The binder covers a patch of an Escherichia coli 3'-5' exonuclease where hydrophobic side chains from two helices lie beside short stretches of strand and loops rich in glutamate. The binder itself is a 66-residue minibinder with two helices.

The target sequence: PQAGGEEGVEPEIKLCTSEYEEACKVADWLEKRYSICGHWNDMAVLCPTAFSVKELKEIMTQREIPFDTCFDKEEKRRYSRNKNMVHLLTYQSSKGLEFPYVAVVNASFVHSGVKDESEVIPVLYVAFTRATRELLVTCYRENSIRRHLEDFV

The starting binder: NKIREALREKFEEAIANAGGDTAVLIRIILELVRLNMRELRKEKQKRKKDDDDDEEEEEKKKKKKK

Predicted complex (target, then binder):
């Protein structure tokens, strides 16, 4: 069946062993959607911090997947859906935006200031709900959040 | 939109009831996301169908006038 079928709206969870493997799987996912829809600008990648996507950026560049970053207020003000580019945002900078195809990466990330892992739940809710057609969720960090995500693989 | 407001209310209710149980909350988020995407697809398909029907009505009216 073709991507975007009405019955195939289940979020997809991919468990990875490293940042590199995650980057490769995300790039594969983006390329597959591009092969179907013919453009990049309906796709967004959401990450926990601007610094957490170095590997992904390198892989996307190597594979000639064009992207634009929208990590801070200045970049968000210049944001344009008309550029045929994948949109890289943080979970926070994605507030108020929606995209047909969203990959939420490094989803088991918990910053050092968090004392209770449940504190990340509202942030994940915001990130996951930016997707209007398809959602991919990836993680590579070994922790309890990853363990909970394993139930949905 | 109304679907997103209903989802937000259900999410906030779930947080209040779950007592910080992360596993329960993640399950609820993914279910809410699944429902949201399904309803948005239904809504877009309904609007597309309505637009197509309106175009057919406009064409029929034009033919009758001639």

All structures and outcomes here are computer predictions of the interface, and none has been measured. Each trial is compared with the working design, the best one so far.

The first trial changes R to N at position 41, on the binder's second helix, where arginine lies against the target's E6 and V9. Basically, this pushes predicted binding downward. Asparagine only grazes the target's V9, T132 and R133, probably for lack of reach.

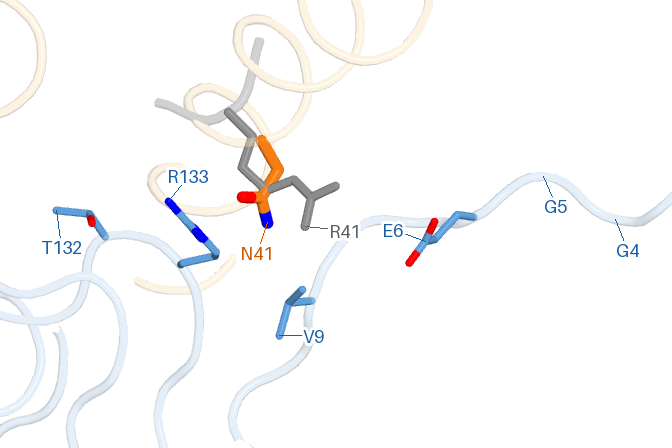
R to N at position 41 near the target's E6 and V9, with the old side chain gray, the new one orange and target residues blue. The close-ups each come from a single predicted structure, whose polar contacts are dashed; the text counts only contacts that most of the models share.

The same arginine is replaced again, R to V at position 41. With valine, the computed affinity for the target falls. No reliable pose emerges, but both short replacements suggest that length matters here.

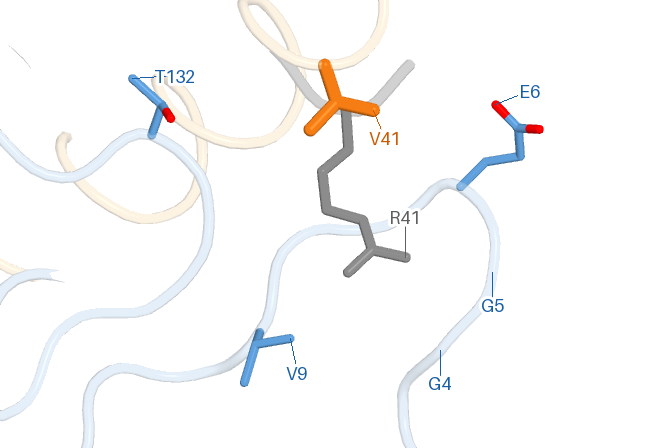
R to V at position 41, near the target's E6 and V9.

Next is I to Q at position 26, where the second helix rests on the target's I121 and H148. With this applied, binding is predicted to be greatly reduced. The binder's placement becomes uncertain, plausibly because a polar amide suits this greasy spot poorly.

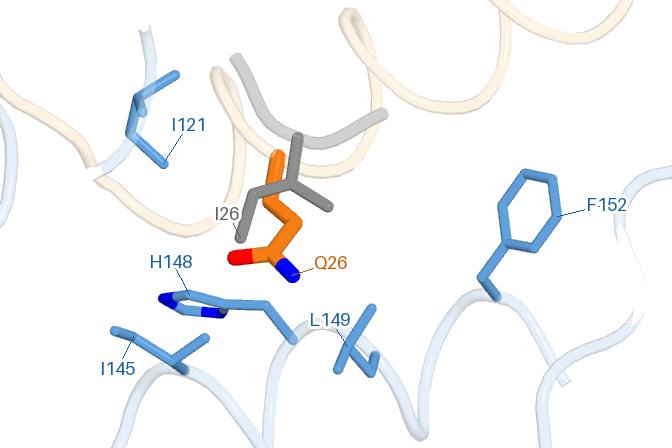
I to Q at position 26, among the target's I121, H148 and F152.

Four substitutions follow: R to H at position 4, F to M at 11, N to Y at 36 and Q to N at 45. R4 forms a salt bridge with the target's E98, F11 covers its I121, P122 and Y125, N36 brushes its A131, and Q45 has no lasting partner. Together they push predicted binding downward. Without a trustworthy pose, the loss cannot be traced to any one.

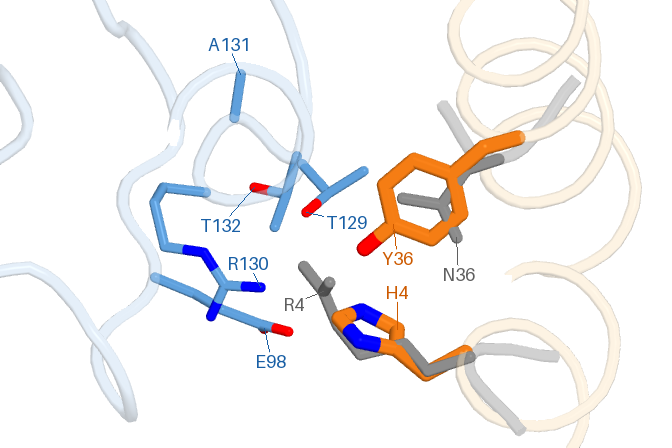
R to H at position 4 and N to Y at 36, with the target's E98, T129 and A131.

The next trial pairs M to F at position 37 with L to N at 40. M37 sits against the target's P11 and its A131 to L135 stretch, and L40 leans on its T132. With this pair, modelled affinity rises, and it becomes the working design. F37 covers the same stretch and trades P11 for V9, while N40 and R41 hydrogen-bond to the target's backbone at T132 and R133, respectively. A broad ring with polar neighbors seems to suit this loop, though the two substitutions share the credit.

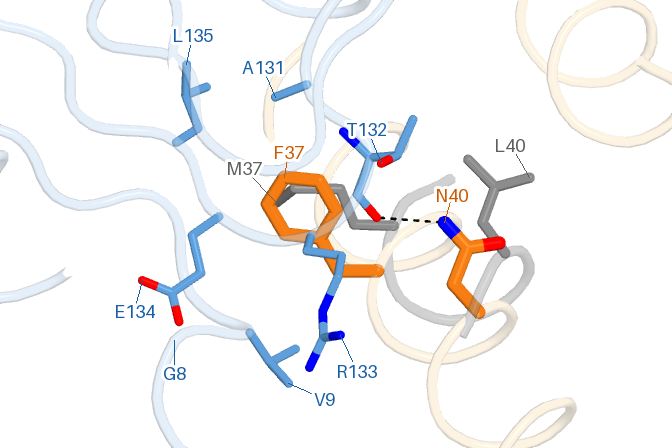
M to F at position 37 and L to N at 40, beside the target's V9 and A131 to L135.

E to Y at position 57 alters a residue far along the second helix, with no persistent target contact. With it applied, predicted binding is about the same, so E57 stays. Tyrosine finds no partner either.

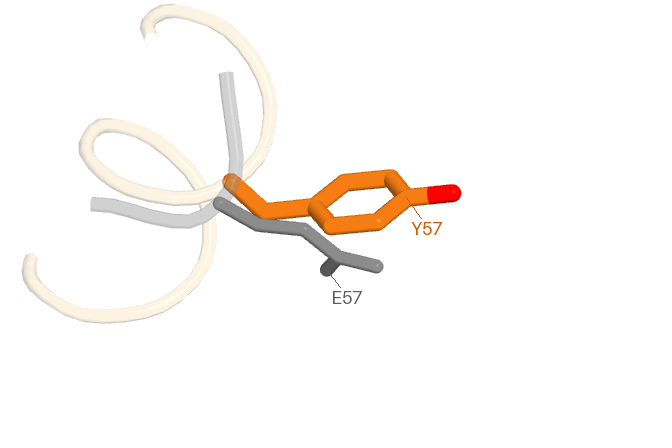
E to Y at position 57, with no target residue close enough to draw.

Now come L to F at position 25, which touches the target's I121, and R to E at 34, which forms a salt bridge with its E10. Basically, they push predicted binding nowhere, and neither is kept. F25 still meets I121, and E34 lies along the target's V9, E10 and P11 despite the like charge. The salt bridge may matter little, or the two changes may offset each other.

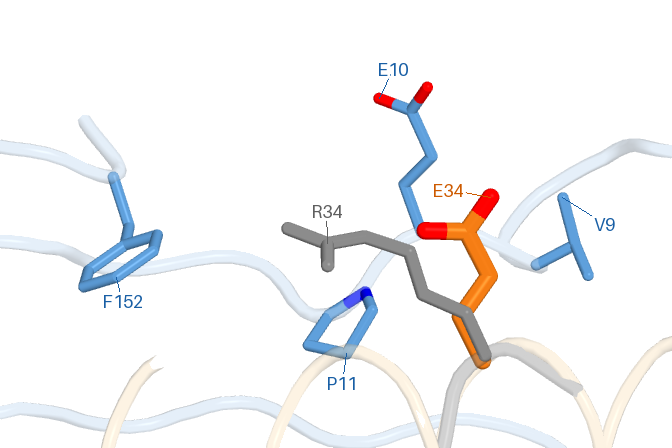
R to E at position 34, by the target's V9, E10 and P11.

Another trial combines F to M at position 11, T to S at 22, A to G at 23 and F to P at 37. On the target, F11 touches I121 and Y125, T22 hydrogen-bonds to E117, A23 meets H148, and F37 covers the loop around T132. With these, computed affinity falls steeply. No dependable pose is found. Side-chain bulk is lost, and glycine and proline both tend to destabilize helices, so several causes are plausible.

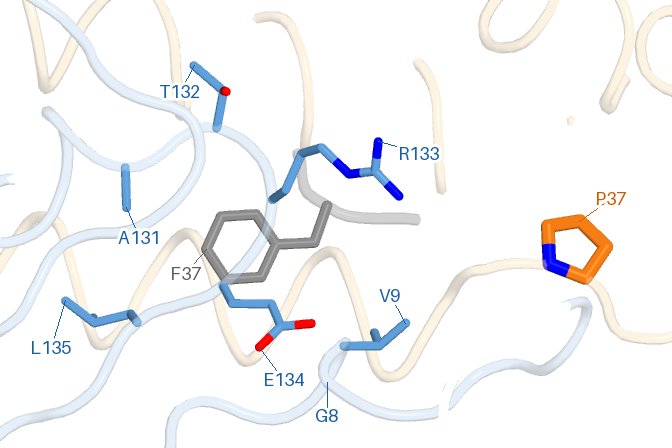
F to P at position 37, laid onto the earlier pose beside the target's V9 and A131 to L135.

Next are L to W at position 7, which has no regular target contact, and N to L at 40, which hydrogen-bonds to the backbone of the target's T132. With both applied, binding is expected to be reduced. W7 just reaches the target's Y125. L40 touches T132 but cannot make the hydrogen bond, and R41 loses its own to the target's R133. This hints that N40 is useful, although tryptophan could also be responsible.

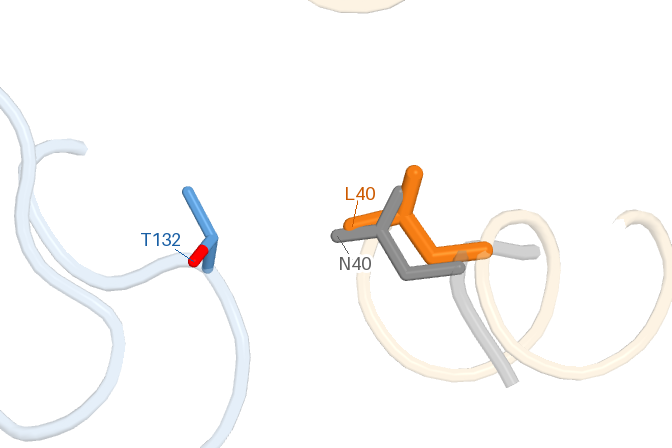
N to L at position 40, beside the target's T132.

K to D at position 44 reverses a positive charge close to the target's R133. Basically, predicted binding hardly moves, and K44 stays. Aspartate does form a salt bridge with R133, but such pairs at an interface's edge may gain little over contact with water.

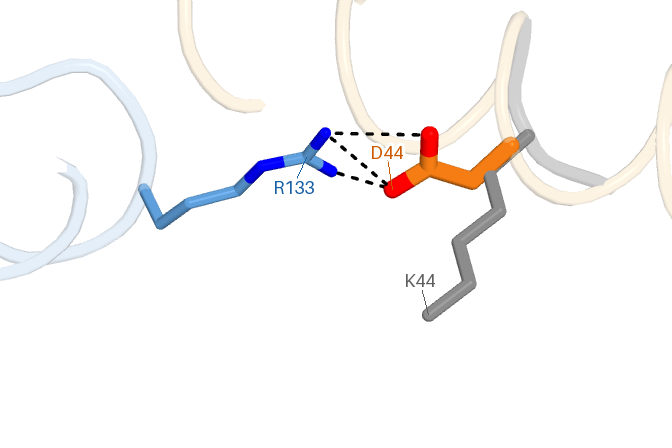
K to D at position 44, beside the target's R133.

The following trial makes N to K at position 36, R to M at 38, E to Y at 57 and K to L at 64. N36 skims the target's A131 and T132, R38 skims its V9 and E10, and the other two have no stable contacts. With this set, modelled affinity rises, and all four enter the working design. K36 hydrogen-bonds to the target's backbone at T129 and A131, and M38 settles against its V9. These are the likeliest contributors, since Y57 and L64 stay clear of the target and Y57 alone made little difference.

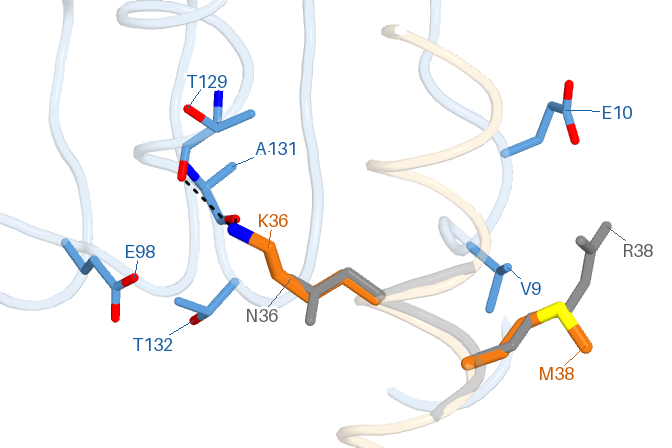
N to K at position 36 and R to M at 38, with the target's V9, T129 and A131.

Then comes R to N at position 4, in the first helix, where arginine by now has no consistent target contact. With it applied, predicted binding is enhanced, and it is carried forward. N4 hydrogen-bonds to the target's E98, R8 gains a backbone hydrogen bond with its Y125, and F11 regains its P122. A few second-helix contacts lapse, but the smaller residue may let the first helix sit closer.

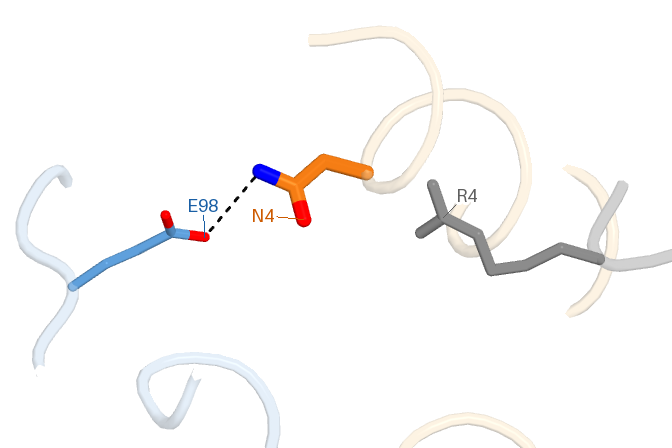
R to N at position 4, near the target's E98.

That helix next takes N to V at position 4, L to F at 7, R to L at 8 and F to Y at 11. N4, R8 and F11 make the contacts just described, and L7 grazes the target's Y125. Basically, the set pushes predicted binding far downward. None of the new residues holds on to the target, suggesting that this helix has lost its grip.

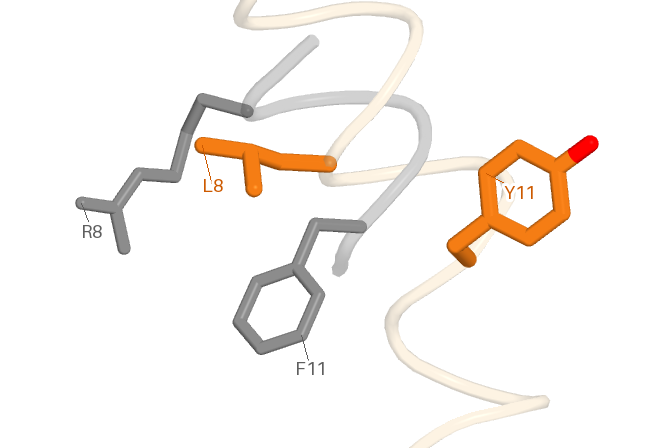
F to Y at position 11 and R to L at 8, with no target residue close enough to draw.

L to Q at position 25 replaces a side chain resting on the target's I121. With glutamine, computed affinity falls. Q25 still touches I121, but F11 no longer does, and the hydrogen bonds from N4 and R8 disappear. A hydrophobic residue here may help position the first helix, which would also fit the earlier tolerance of phenylalanine.

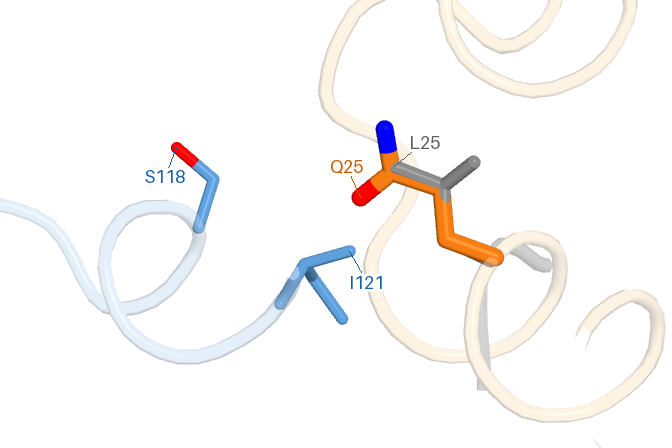
L to Q at position 25, near the target's S118 and I121.

K to R at position 60 changes a residue with no sustained target contact. With it applied, binding is predicted to be roughly maintained, and K60 is retained. Arginine carries the same charge and likewise finds no partner.

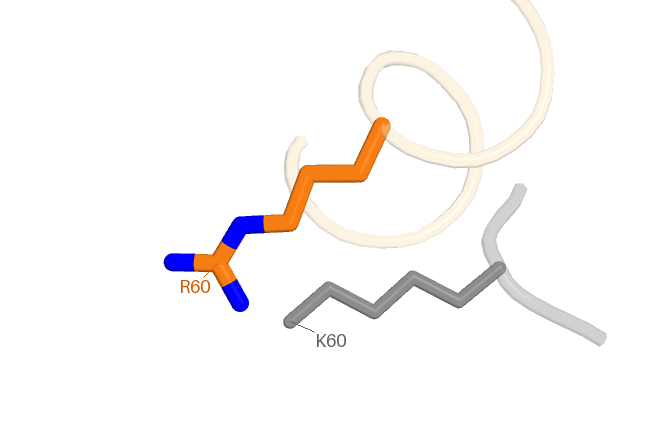
K to R at position 60, with no target residue close enough to draw.

Next come L to D at position 7, R to G at 27, L to N at 30 and L to V at 32. L7 and L32 brush the target's Y125, R27 lies on its F152, and L30 nestles among its P11, I13, F128 and F152. Together they drive predicted binding sharply downward, leaving no credible pose. Polar asparagine in that hydrophobic pocket is one suspect, and glycine within the helix is another.

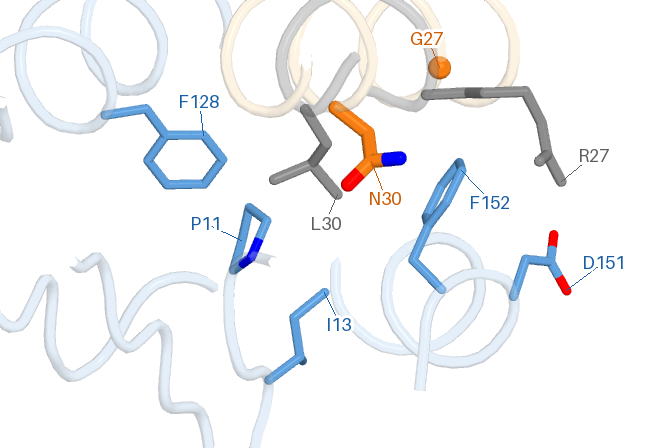
L to N at position 30 and R to G at 27, with the target's I13, F128 and F152.

Another set is L to Q at position 7, R to V at 8, F to M at 11 and I to H at 26. The first three old residues all meet the target's Y125, while F11 and I26 both touch its I121. With these changes, modelled affinity drops a long way, and the pose is unresolved. The loss echoes the earlier polar substitution at 26, though any of the four could contribute.

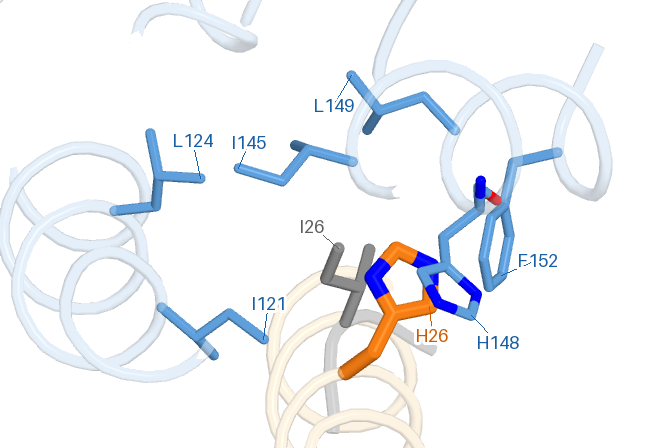
I to H at position 26, among the target's I121, H148 and F152.

A further trial makes V to H at position 33, R to Y at 34, F to I at 37 and R to Q at 41. On the target, V33 touches P11 and F128, R34 pairs with E10, F37 covers V9 and A131 to L135, and R41 hydrogen-bonds to the backbone of G5, E7 and R133. With all four applied, predicted binding is greatly reduced. H33 and Y34 find contacts, but I37 touches only T132 and R133, and Q41 scarcely reaches the target. The weaker hold on these loops is a likely cause.

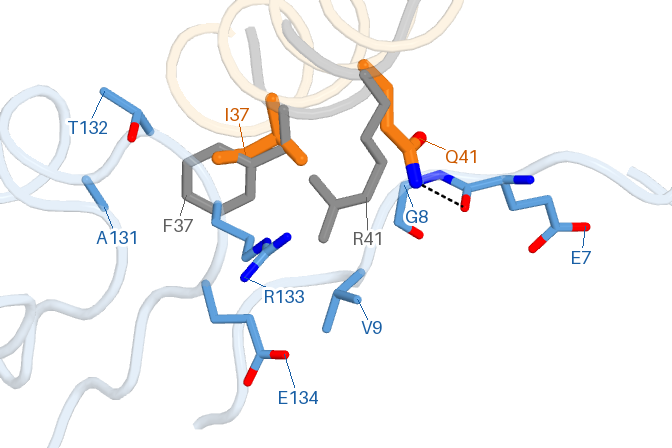
F to I at position 37 and R to Q at 41, with the target's E7, V9, T132 and R133.

The best design overall carries N4, K36, F37, M38, N40, Y57 and L64. It is predicted to bind far better than the start, with a confidently modelled interface.

Its sequence: NKINEALREKFEEAIANAGGDTAVLIRIILELVRLKFMENRKEKQKRKKDDDDDEEYEEKKKKLKK

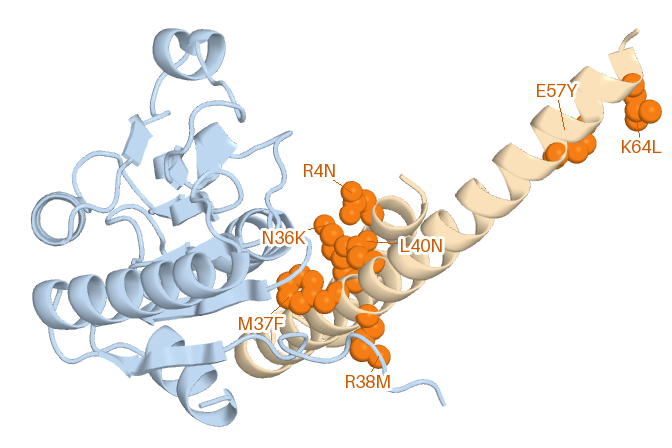
The final complex, with the target pale blue, the binder pale orange and side chains that differ from the start as orange spheres.

The predictions favor a hydrophobic center, with the binder's F11, L25, I26, I29, L30 and V33 covering the target's I121, Y125, F128 and their neighbors. Single substitutions support this at 25 and 26, while the rest is inferred from contacts and combined changes.

Around the target's loops, they favor an aromatic ring at binder position 37, methionine at 38, and polar side chains that reach backbone atoms: K36, N40 and the long R41. At position 4, a compact asparagine suits the target's E98. The changes to avoid are polar residues in the center, short ones at 41, and probably glycine or proline within the binding helix. An extra salt bridge at 44 and lone changes at 57 or 60 offer little predicted benefit.